A leucine at the end of a helix, just ahead of a short polar loop, lay at the centre of the binding site on the target, a bacterial tetratricopeptide repeat-containing protein. The binder was a two-helix minibinder of 63 residues. All structures and binding outcomes described here were computed rather than measured.

Target sequence: MIPQTQTTEKREFALKPLSKSGIDAALEKAEQYRLLNQPRLAESICLDILAVEPGHQKASVVLLLALTDQFGQSSAKTATQAKDIANSLSDEYDRLYYTGIIHERQGSASLNARTHGSDFDAYEWYTEAMEYYEKADAVNPNSKNEDPILRWNTCVRIISENHLRQRPLDDLLPALE

Starting binder sequence: SNTEEEDNIEKKRLIAMYAVAEQQLKDAEDEANKNGSSPELEGKIAGLKALADYLNAEAMKYL

This is the structural model for those sequences.
Amino acid sequence: MIPQTQTTEKREFALKPLSKSGIDAALEKAEQYRLLNQPRLAESICLDILAVEPGHQKASVVLLLALTDQFGQSSAKTATQAKDIANSLSDEYDRLYYTGIIHERQGSASLNARTHGSDFDAYEWYTEAMEYYEKADAVNPNSKNEDPILRWNTCVRIISENHLRQRPLDDLLPALE
Amino acid sequence: SNTEEEDNIEKKRLIAMYAVAEQQLKDAEDEANKNGSSPELEGKIAGLKALADYLNAEAMKYL
Repeated sequence: MIPQTQTTEKREFALKPLSKSGIDAALEKAEQYRLLNQPRLAESICLDILAVEPGHQKASVVLLLALTDQFGQSSAKTATQAKDIANSLSDEYDRLYYTGIIHERQGSASLNARTHGSDFDAYEWYTEAMEYYEKADAVNPNSKNEDPILRWNTCVRIISENHLRQRPLDDLLPALE
Repeated sequence: SNTEEEDNIEKKRLIAMYAVAEQQLKDAEDEANKNGSSPELEGKIAGLKALADYLNAEAMKYL
């Protein structure tokens, strides 16, 4: 009689649900993993939180930020996922501000790529981010929250210090001859 | 004394020190990319990498 199981059997592992009473502690750990440059661990925890509380706004923000931490490493899928999360945020300020963050961090990934045309791509990303920061600032004009202005100023300094410029029209035309 | 509270304070200090070391490392790497490197700058980068790695590993012990 041949044994029913051989070493070829694939083990399937199921995710375990997080208890709702554990969400606050788990979120704190996810935030600390991000600070320690462990965005995949932060992402995993945020997914566990969202599986039991799909509308959890803070976990959505931490997940979004963890995805932006990975832009230099992973496929364009990460940027699409981050944008979908930003668009799902309930607060208009948060939708605008975190869309700006996504664009700014795409700009940083382009700047760090050091390939032909990546500085022009970075300029476009940073100026798009700045546009979203202006819109976010306008949502609550009497707010004491200066974050959009701080991000705008950072983008300005990055553009200046790296001499970033708009892509010239000649780069879009077929080569002469 | 509260060992759990002492561990939480130490964890937060290590994370903060890691953040400073990582920012200094990033600034040094950016300078090398923009202005070219030197033996002195390379030594600074290597030292900051070792420090950041150490602080990261120590902080991770509390997680």

That leucine, target Leu36, was surrounded by binder Ile15 and Tyr18 from the first helix and Asn56, Ala59 and Met60 from the second. Binder Lys11 and Lys34 hydrogen-bonded to target Gln32 and Asn162, respectively, and binder Leu63 rested against target Gln32 and Tyr33. Each variant was compared with the reference, the best design up to that point, which was initially the starting sequence.

The Asn56Leu mutation lowered predicted affinity. Asn56, in the binder's second helix, had formed a hydrogen bond to the backbone of target Leu36. Leucine is similar in size but has no side-chain group capable of that bond, which may explain the loss. The variant could not be placed reliably on the target, and Asn56 was retained.

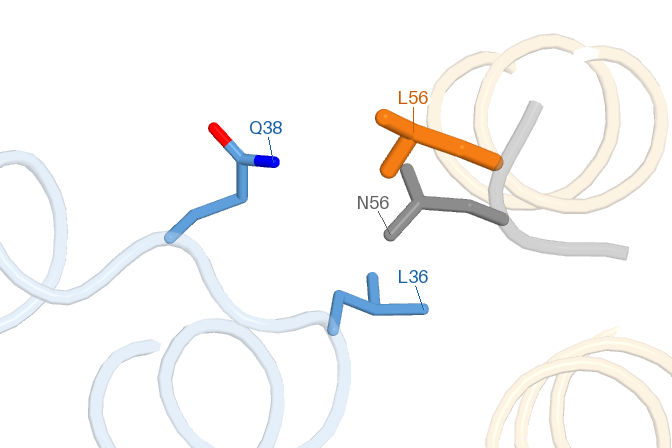
Asn56Leu beside target Leu36 and Gln38, with the old side chain in gray, the new one in orange and target residues in blue. Throughout, dashed lines are the polar contacts of just the one model drawn; the text follows the consensus of the predictions, so the two can differ.

The Tyr18Met variant was predicted to be strongly detrimental. In the reference, this first-helix tyrosine lay against target Leu35, Leu36 and Asn37, where the helix gives way to the loop. No dependable binding geometry emerged with methionine, whose flexible chain was probably a poor substitute for a broad, rigid ring. The mutation was dropped.

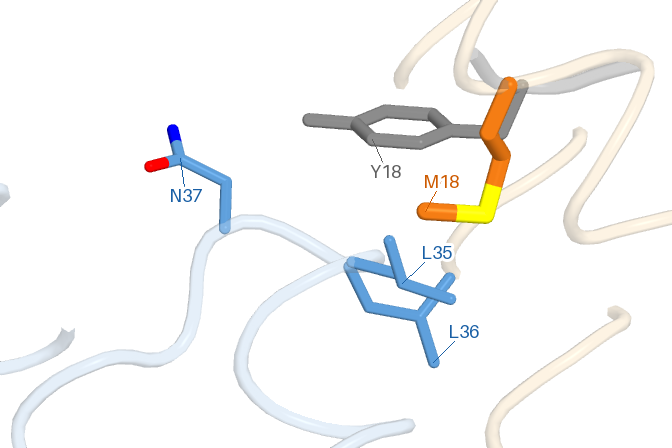
Tyr18Met superimposed on the earlier design's pose, with target Leu35, Leu36 and Asn37.

For Asn56Ser, the computed verdict was a loss. Serine can form hydrogen bonds, but it is shorter than asparagine and may not have reached the backbone of target Leu36. The variant's position on the target was too uncertain to confirm this, and the reference stayed unchanged.

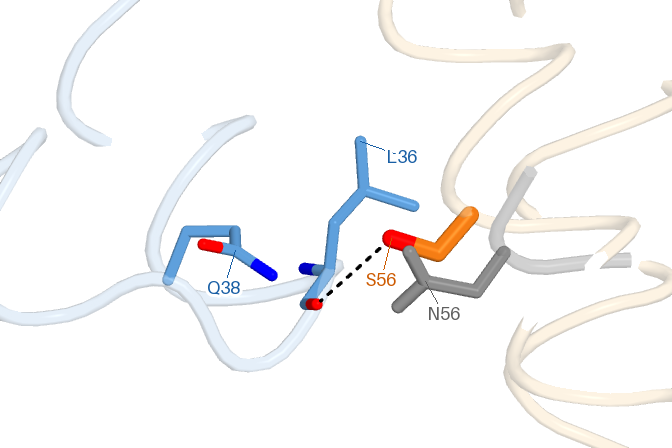
Asn56Ser with target Leu36 and Gln38.

The predicted change in binding for Leu63Trp was a large decrease. Leu63, the binder's last residue, sat just beyond the second helix against target Gln32 and Tyr33. The much larger indole may have fitted that surface poorly, although the model gave no trustworthy arrangement in which to inspect it. Leucine was kept.

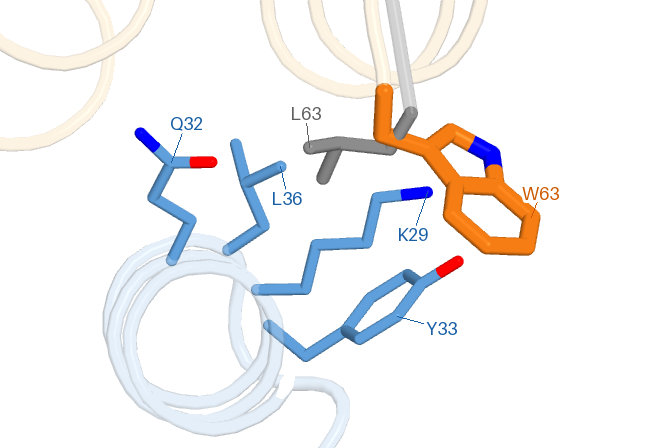
Leu63Trp overlaid on the earlier design's pose, with target Lys29, Gln32, Tyr33 and Leu36.

For Lys12Tyr together with Ala19Arg, tighter binding to the target was computed. Neither first-helix position had made a persistent contact before. Tyr12 now hydrogen-bonded to target Glu28 and Gln32 and leaned on the latter, while Arg19 lay against target Leu35 and bonded to its backbone. Arginine suits such a spot because it carries hydrogen-bond donors at the end of a long aliphatic stem. The backbone of binder Leu63 also gained a hydrogen bond to target Lys29. The two contributions were not separated, and both mutations entered the reference.

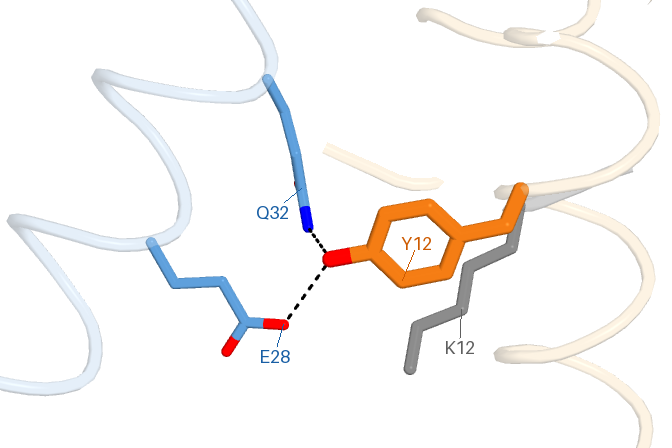
Lys12Tyr with target Glu28 and Gln32.

Against the new reference, Met60Thr held the predicted advantage. Methionine at this second-helix position had contacted target Tyr33 and Leu36. Threonine gave up that packing for a hydrogen bond to target Gln38, and binder Asn56 gained a bond to the same residue. The glutamine amide can both donate and accept hydrogen bonds, and this small polar network apparently outweighed the lost packing. Thr60 was carried forward.

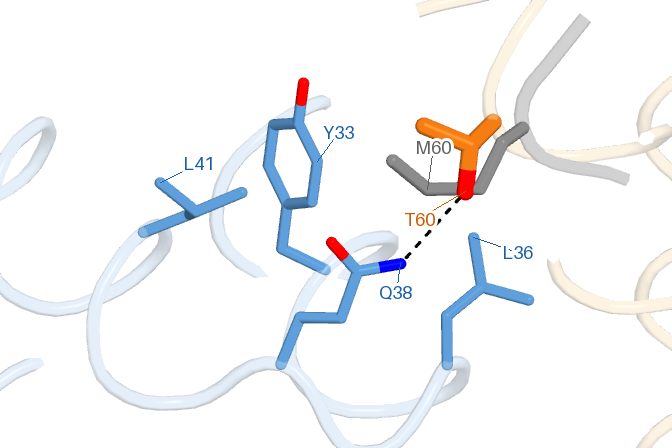
Met60Thr with target Tyr33, Leu36, Gln38 and Leu41.

Combining Ile15Leu with Thr60Leu sent predicted affinity sharply down. Leu15 still touched target Gln32 and Leu36 but no longer reached Leu35. Leu60 packed against target Tyr33 and Leu36, much as methionine had, and the bonds from binder positions 56 and 60 to target Gln38 disappeared. Elsewhere, binder Tyr12 lost its packing against target Gln32, while binder Tyr18 picked up contact with target Leu35. Either mutation could have caused the decline, and neither was kept.

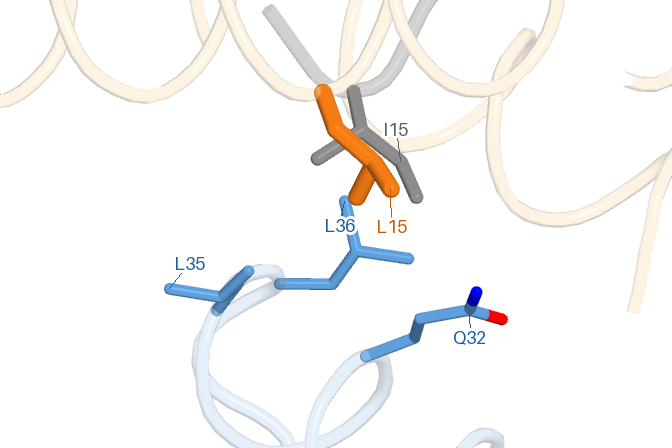
Ile15Leu with target Gln32, Leu35 and Leu36.

The Ala21Thr variant was judged essentially inconsequential for predicted binding. Neither alanine nor threonine at this first-helix position made a lasting contact with the target, so the added hydroxyl had no evident partner across the interface. The reference retained Ala21.

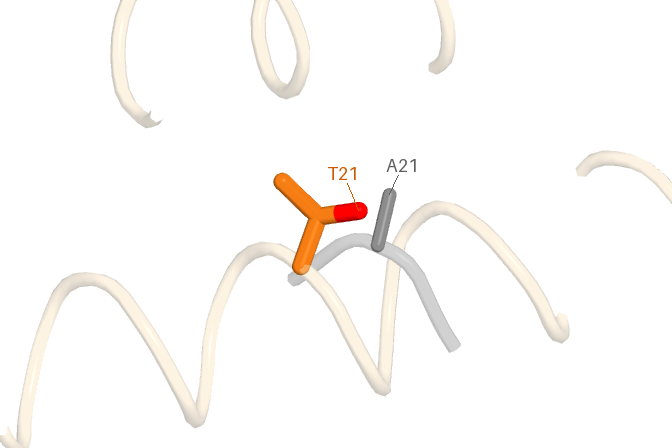
Ala21Thr, with no target residue near enough to be drawn.

Leu63Gln returned a large predicted loss. The mutation put a polar amide where leucine had covered target Gln32 and Tyr33, and the resulting complex could not be modelled with confidence. Taken with the tryptophan result, this suggested that the binder's terminus needed a side chain that was both nonpolar and moderate in size. Leu63 again stayed.

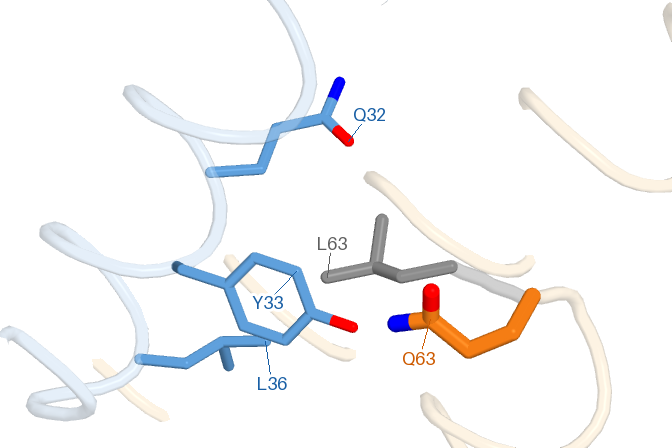
Leu63Gln superimposed on the earlier design's pose, with target Gln32, Tyr33 and Leu36.

With Glu22Tyr, the modelled change in binding was an increase. Glutamate had only grazed target Asn37, whereas the tyrosine settled against it. Binder Tyr18, one turn away on the first helix, also gained a hydrogen bond to that asparagine. An aromatic ring offers a flat surface to an amide, and fuller coverage of this loop residue plausibly accounted for the gain. Tyr22 became part of the reference.

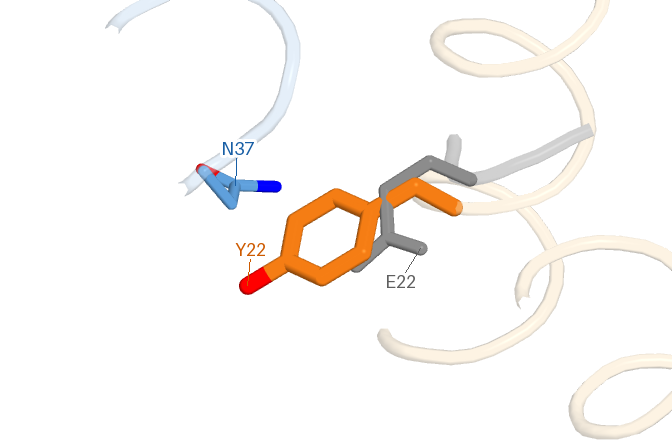
Glu22Tyr with target Asn37.

When Asn56Leu was introduced into this reference, much weaker binding was computed. Leu56 made packing contacts with target Leu36 and Gln38 but lacked the hydrogen bonds that asparagine had formed to both, and binder Thr60 lost its own bond to Gln38. Binder Tyr18 switched its hydrogen bond from target Asn37 to the Leu36 backbone, while binder Tyr22 bonded to Asn37. This rearrangement apparently did not make up for the missing amide, and the variant was set aside.

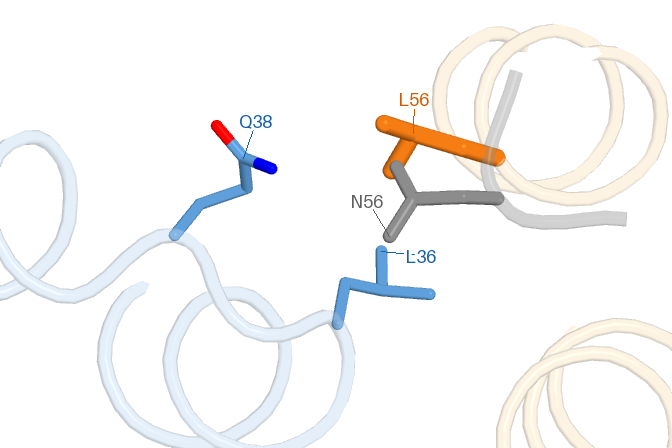
Asn56Leu with target Leu36 and Gln38.

Comparison of the Arg19Gln and Asn56Arg double variant with the reference gave the reference a wide predicted advantage. The two original side chains had bonded to the backbone of neighbouring target residues, Arg19 to Leu35 and Asn56 to Leu36. Shortening one and lengthening the other may have disturbed both bonds, but no reliable placement was obtained and the effects could not be separated. Both mutations were discarded.

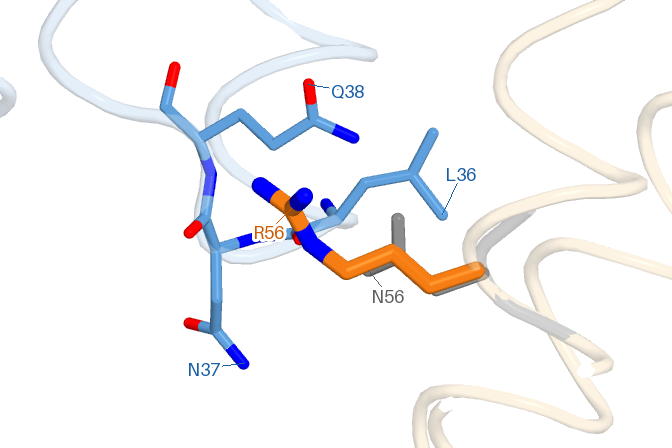
Asn56Arg overlaid on the earlier design's pose, with target Leu36, Asn37 and Gln38.

Pairing Asn56Arg with Thr60Glu brought predicted affinity down. Arg56 lay against target Leu36 and Gln38 without reproducing asparagine's hydrogen bonds. Glu60 only brushed target Tyr33, Leu36 and Gln38, where threonine had bonded to the last of these. Binder Tyr18 gained a bond to the target Leu36 backbone, and the backbone of binder Leu63 lost its bond to target Lys29. The longer, charged side chains seemed poorly matched to the compact polar network, and the pair was not adopted.

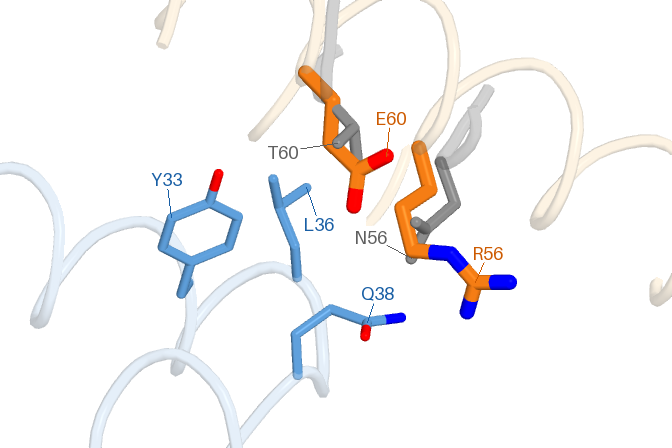
Asn56Arg and Thr60Glu with target Tyr33, Leu36 and Gln38.

The Asn56Ser variant, built this time on the current reference, was predicted to be highly detrimental. Serine made only marginal contact with target Leu36 and Gln38, and binder Thr60 lost its hydrogen bond to Gln38, although binder Tyr18 again bonded to the Leu36 backbone. Leucine had offered size without polarity and serine polarity without reach, which suggested that asparagine was favored for combining the two. It remained in place.

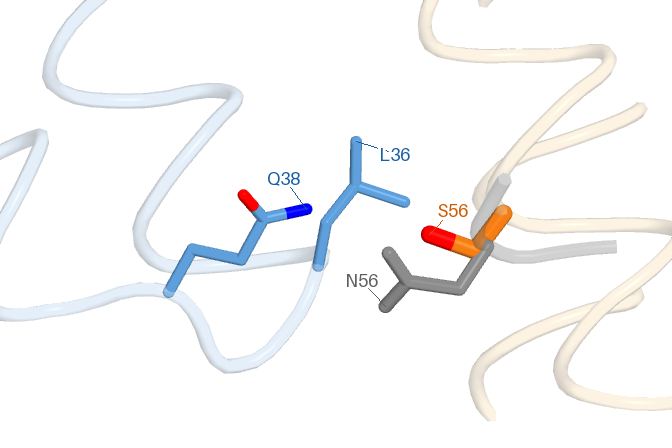
Asn56Ser beside target Leu36 and Gln38.

For Arg19Glu with Tyr22Ser, the computed verdict was a heavy loss. Glutamate cannot ordinarily donate the hydrogen bond that arginine had made to the backbone of target Leu35, and serine lacks the ring that had covered target Asn37. Either deficit could have mattered, but the binding mode was too poorly defined to show what happened to those contacts. The reference was unchanged.

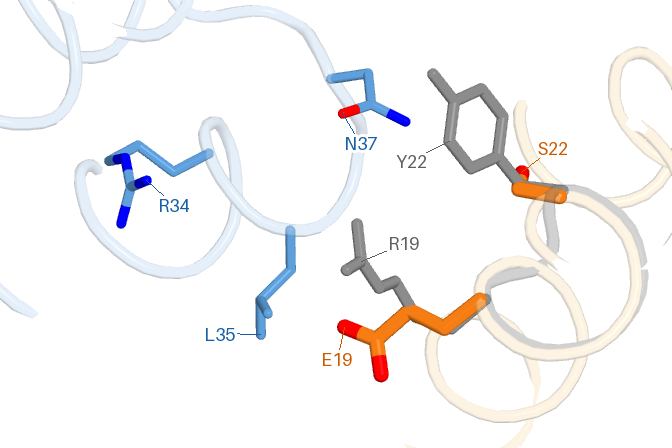
Arg19Glu and Tyr22Ser superimposed on the earlier design's pose, with target Arg34, Leu35 and Asn37.

The predicted change in binding for Tyr12Lys together with Asn33Tyr was an increase. Restoring lysine at binder position 12 removed the hydrogen bonds to target Glu28 and Gln32 and left only a glancing contact with Glu28. Near the far end of the first helix, the new binder Tyr33 lay against target Arg114, a loop residue that asparagine had scarcely reached. Aromatic rings pair well with arginine's flat, charged group, which offered a plausible explanation, although neither mutation was tested alone. Both were carried forward.

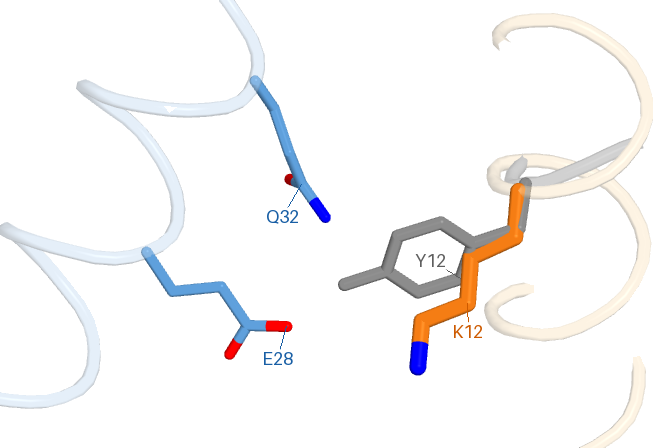
Tyr12Lys with target Glu28 and Gln32.

Set against the reference, the variant carrying binder mutations Tyr18Arg and Tyr33Glu was at a large predicted disadvantage. Tyr18 had covered target Leu36 and Asn37 and hydrogen-bonded to the latter, while binder Tyr33 had rested on target Arg114. Glutamate could in principle pair with that arginine, but no credible arrangement of the complex was found. The result was consistent with the earlier cost of replacing Tyr18, though it isolated neither position. Both tyrosines were retained.

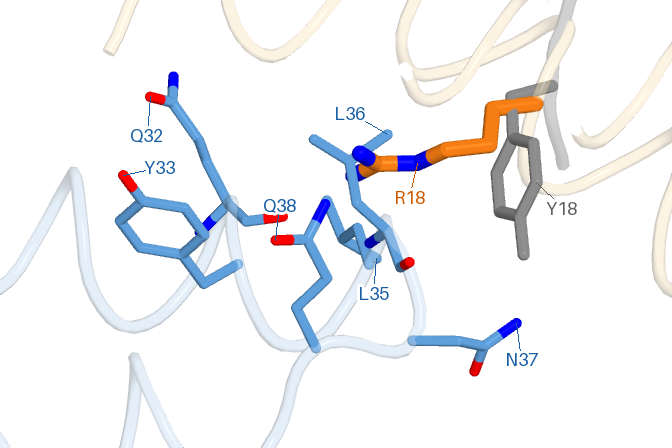
Tyr18Arg overlaid on the earlier design's pose, with target Gln32, Tyr33, Leu35, Leu36, Asn37 and Gln38.

For Ala59Met, far weaker binding to the target was computed. Both side chains contacted target Leu36 from the second helix, and the only contact lost was the packing of binder Lys11 against target Gln32. The contacts did not explain so large an effect, although a bigger residue may have crowded a place where the helix approached the target closely. Alanine was kept.

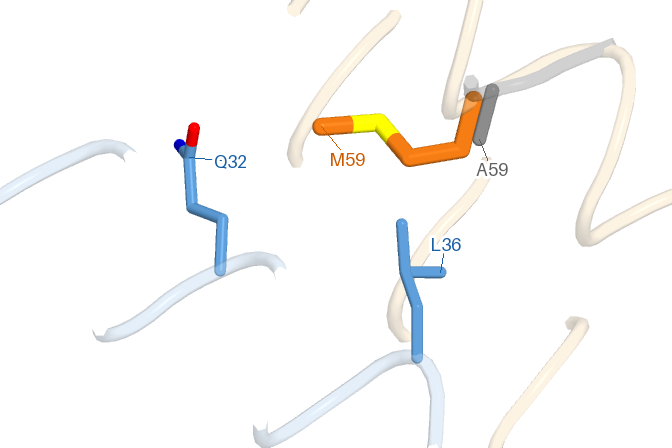
Ala59Met with target Gln32 and Leu36.

The best design overall carried Ala19Arg, Glu22Tyr, Asn33Tyr and Met60Thr, with position 12 back at its original lysine. It ranked far above the starting binder in predicted binding, and its interface was modelled with confidence.

Final binder sequence: SNTEEEDNIEKKRLIAMYRVAYQQLKDAEDEAYKNGSSPELEGKIAGLKALADYLNAEATKYL

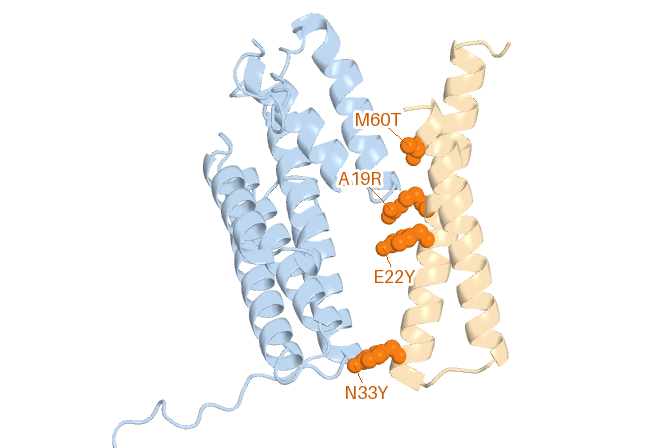
The whole final complex, with the target in pale blue, the binder in pale orange and the side chains that differ from the start as orange spheres.

Taken together, the predictions favored a binder that enclosed target Leu35 and Leu36 with closely fitted side chains while hydrogen-bonding to their backbone. Binder Ile15, an aromatic Tyr18 and a small Ala59 supplied the packing, and a medium-sized, nonpolar Leu63 covered the adjacent target Gln32 and Tyr33. The backbone bonds came from a long donor, Arg19, and a short amide, Asn56. At the target's polar loop, the preferred partners were binder Tyr18 and Tyr22 for Asn37, and binder Asn56 and Thr60 for Gln38. Further out, target Arg114 met the ring of binder Tyr33 and formed a salt bridge with binder Asp30, while binder Lys11 and Lys34 bonded to target Gln32 and Asn162. That aspartate and those two lysines were never varied.

The predictions disfavored leucine or serine at binder position 56, methionine at 18 or 59, and tryptophan or glutamine at 63. Replacements of Ile15, Arg19 or binder Tyr33, serine at 22, arginine at 56, and leucine or glutamate at 60 also fared poorly, but were examined only in pairs, so their individual costs remained uncertain. Overall, the models favored added aromatic surface toward the edges of the site, with compact side chains and intact hydrogen bonds where the second helix met target Leu36 and Gln38.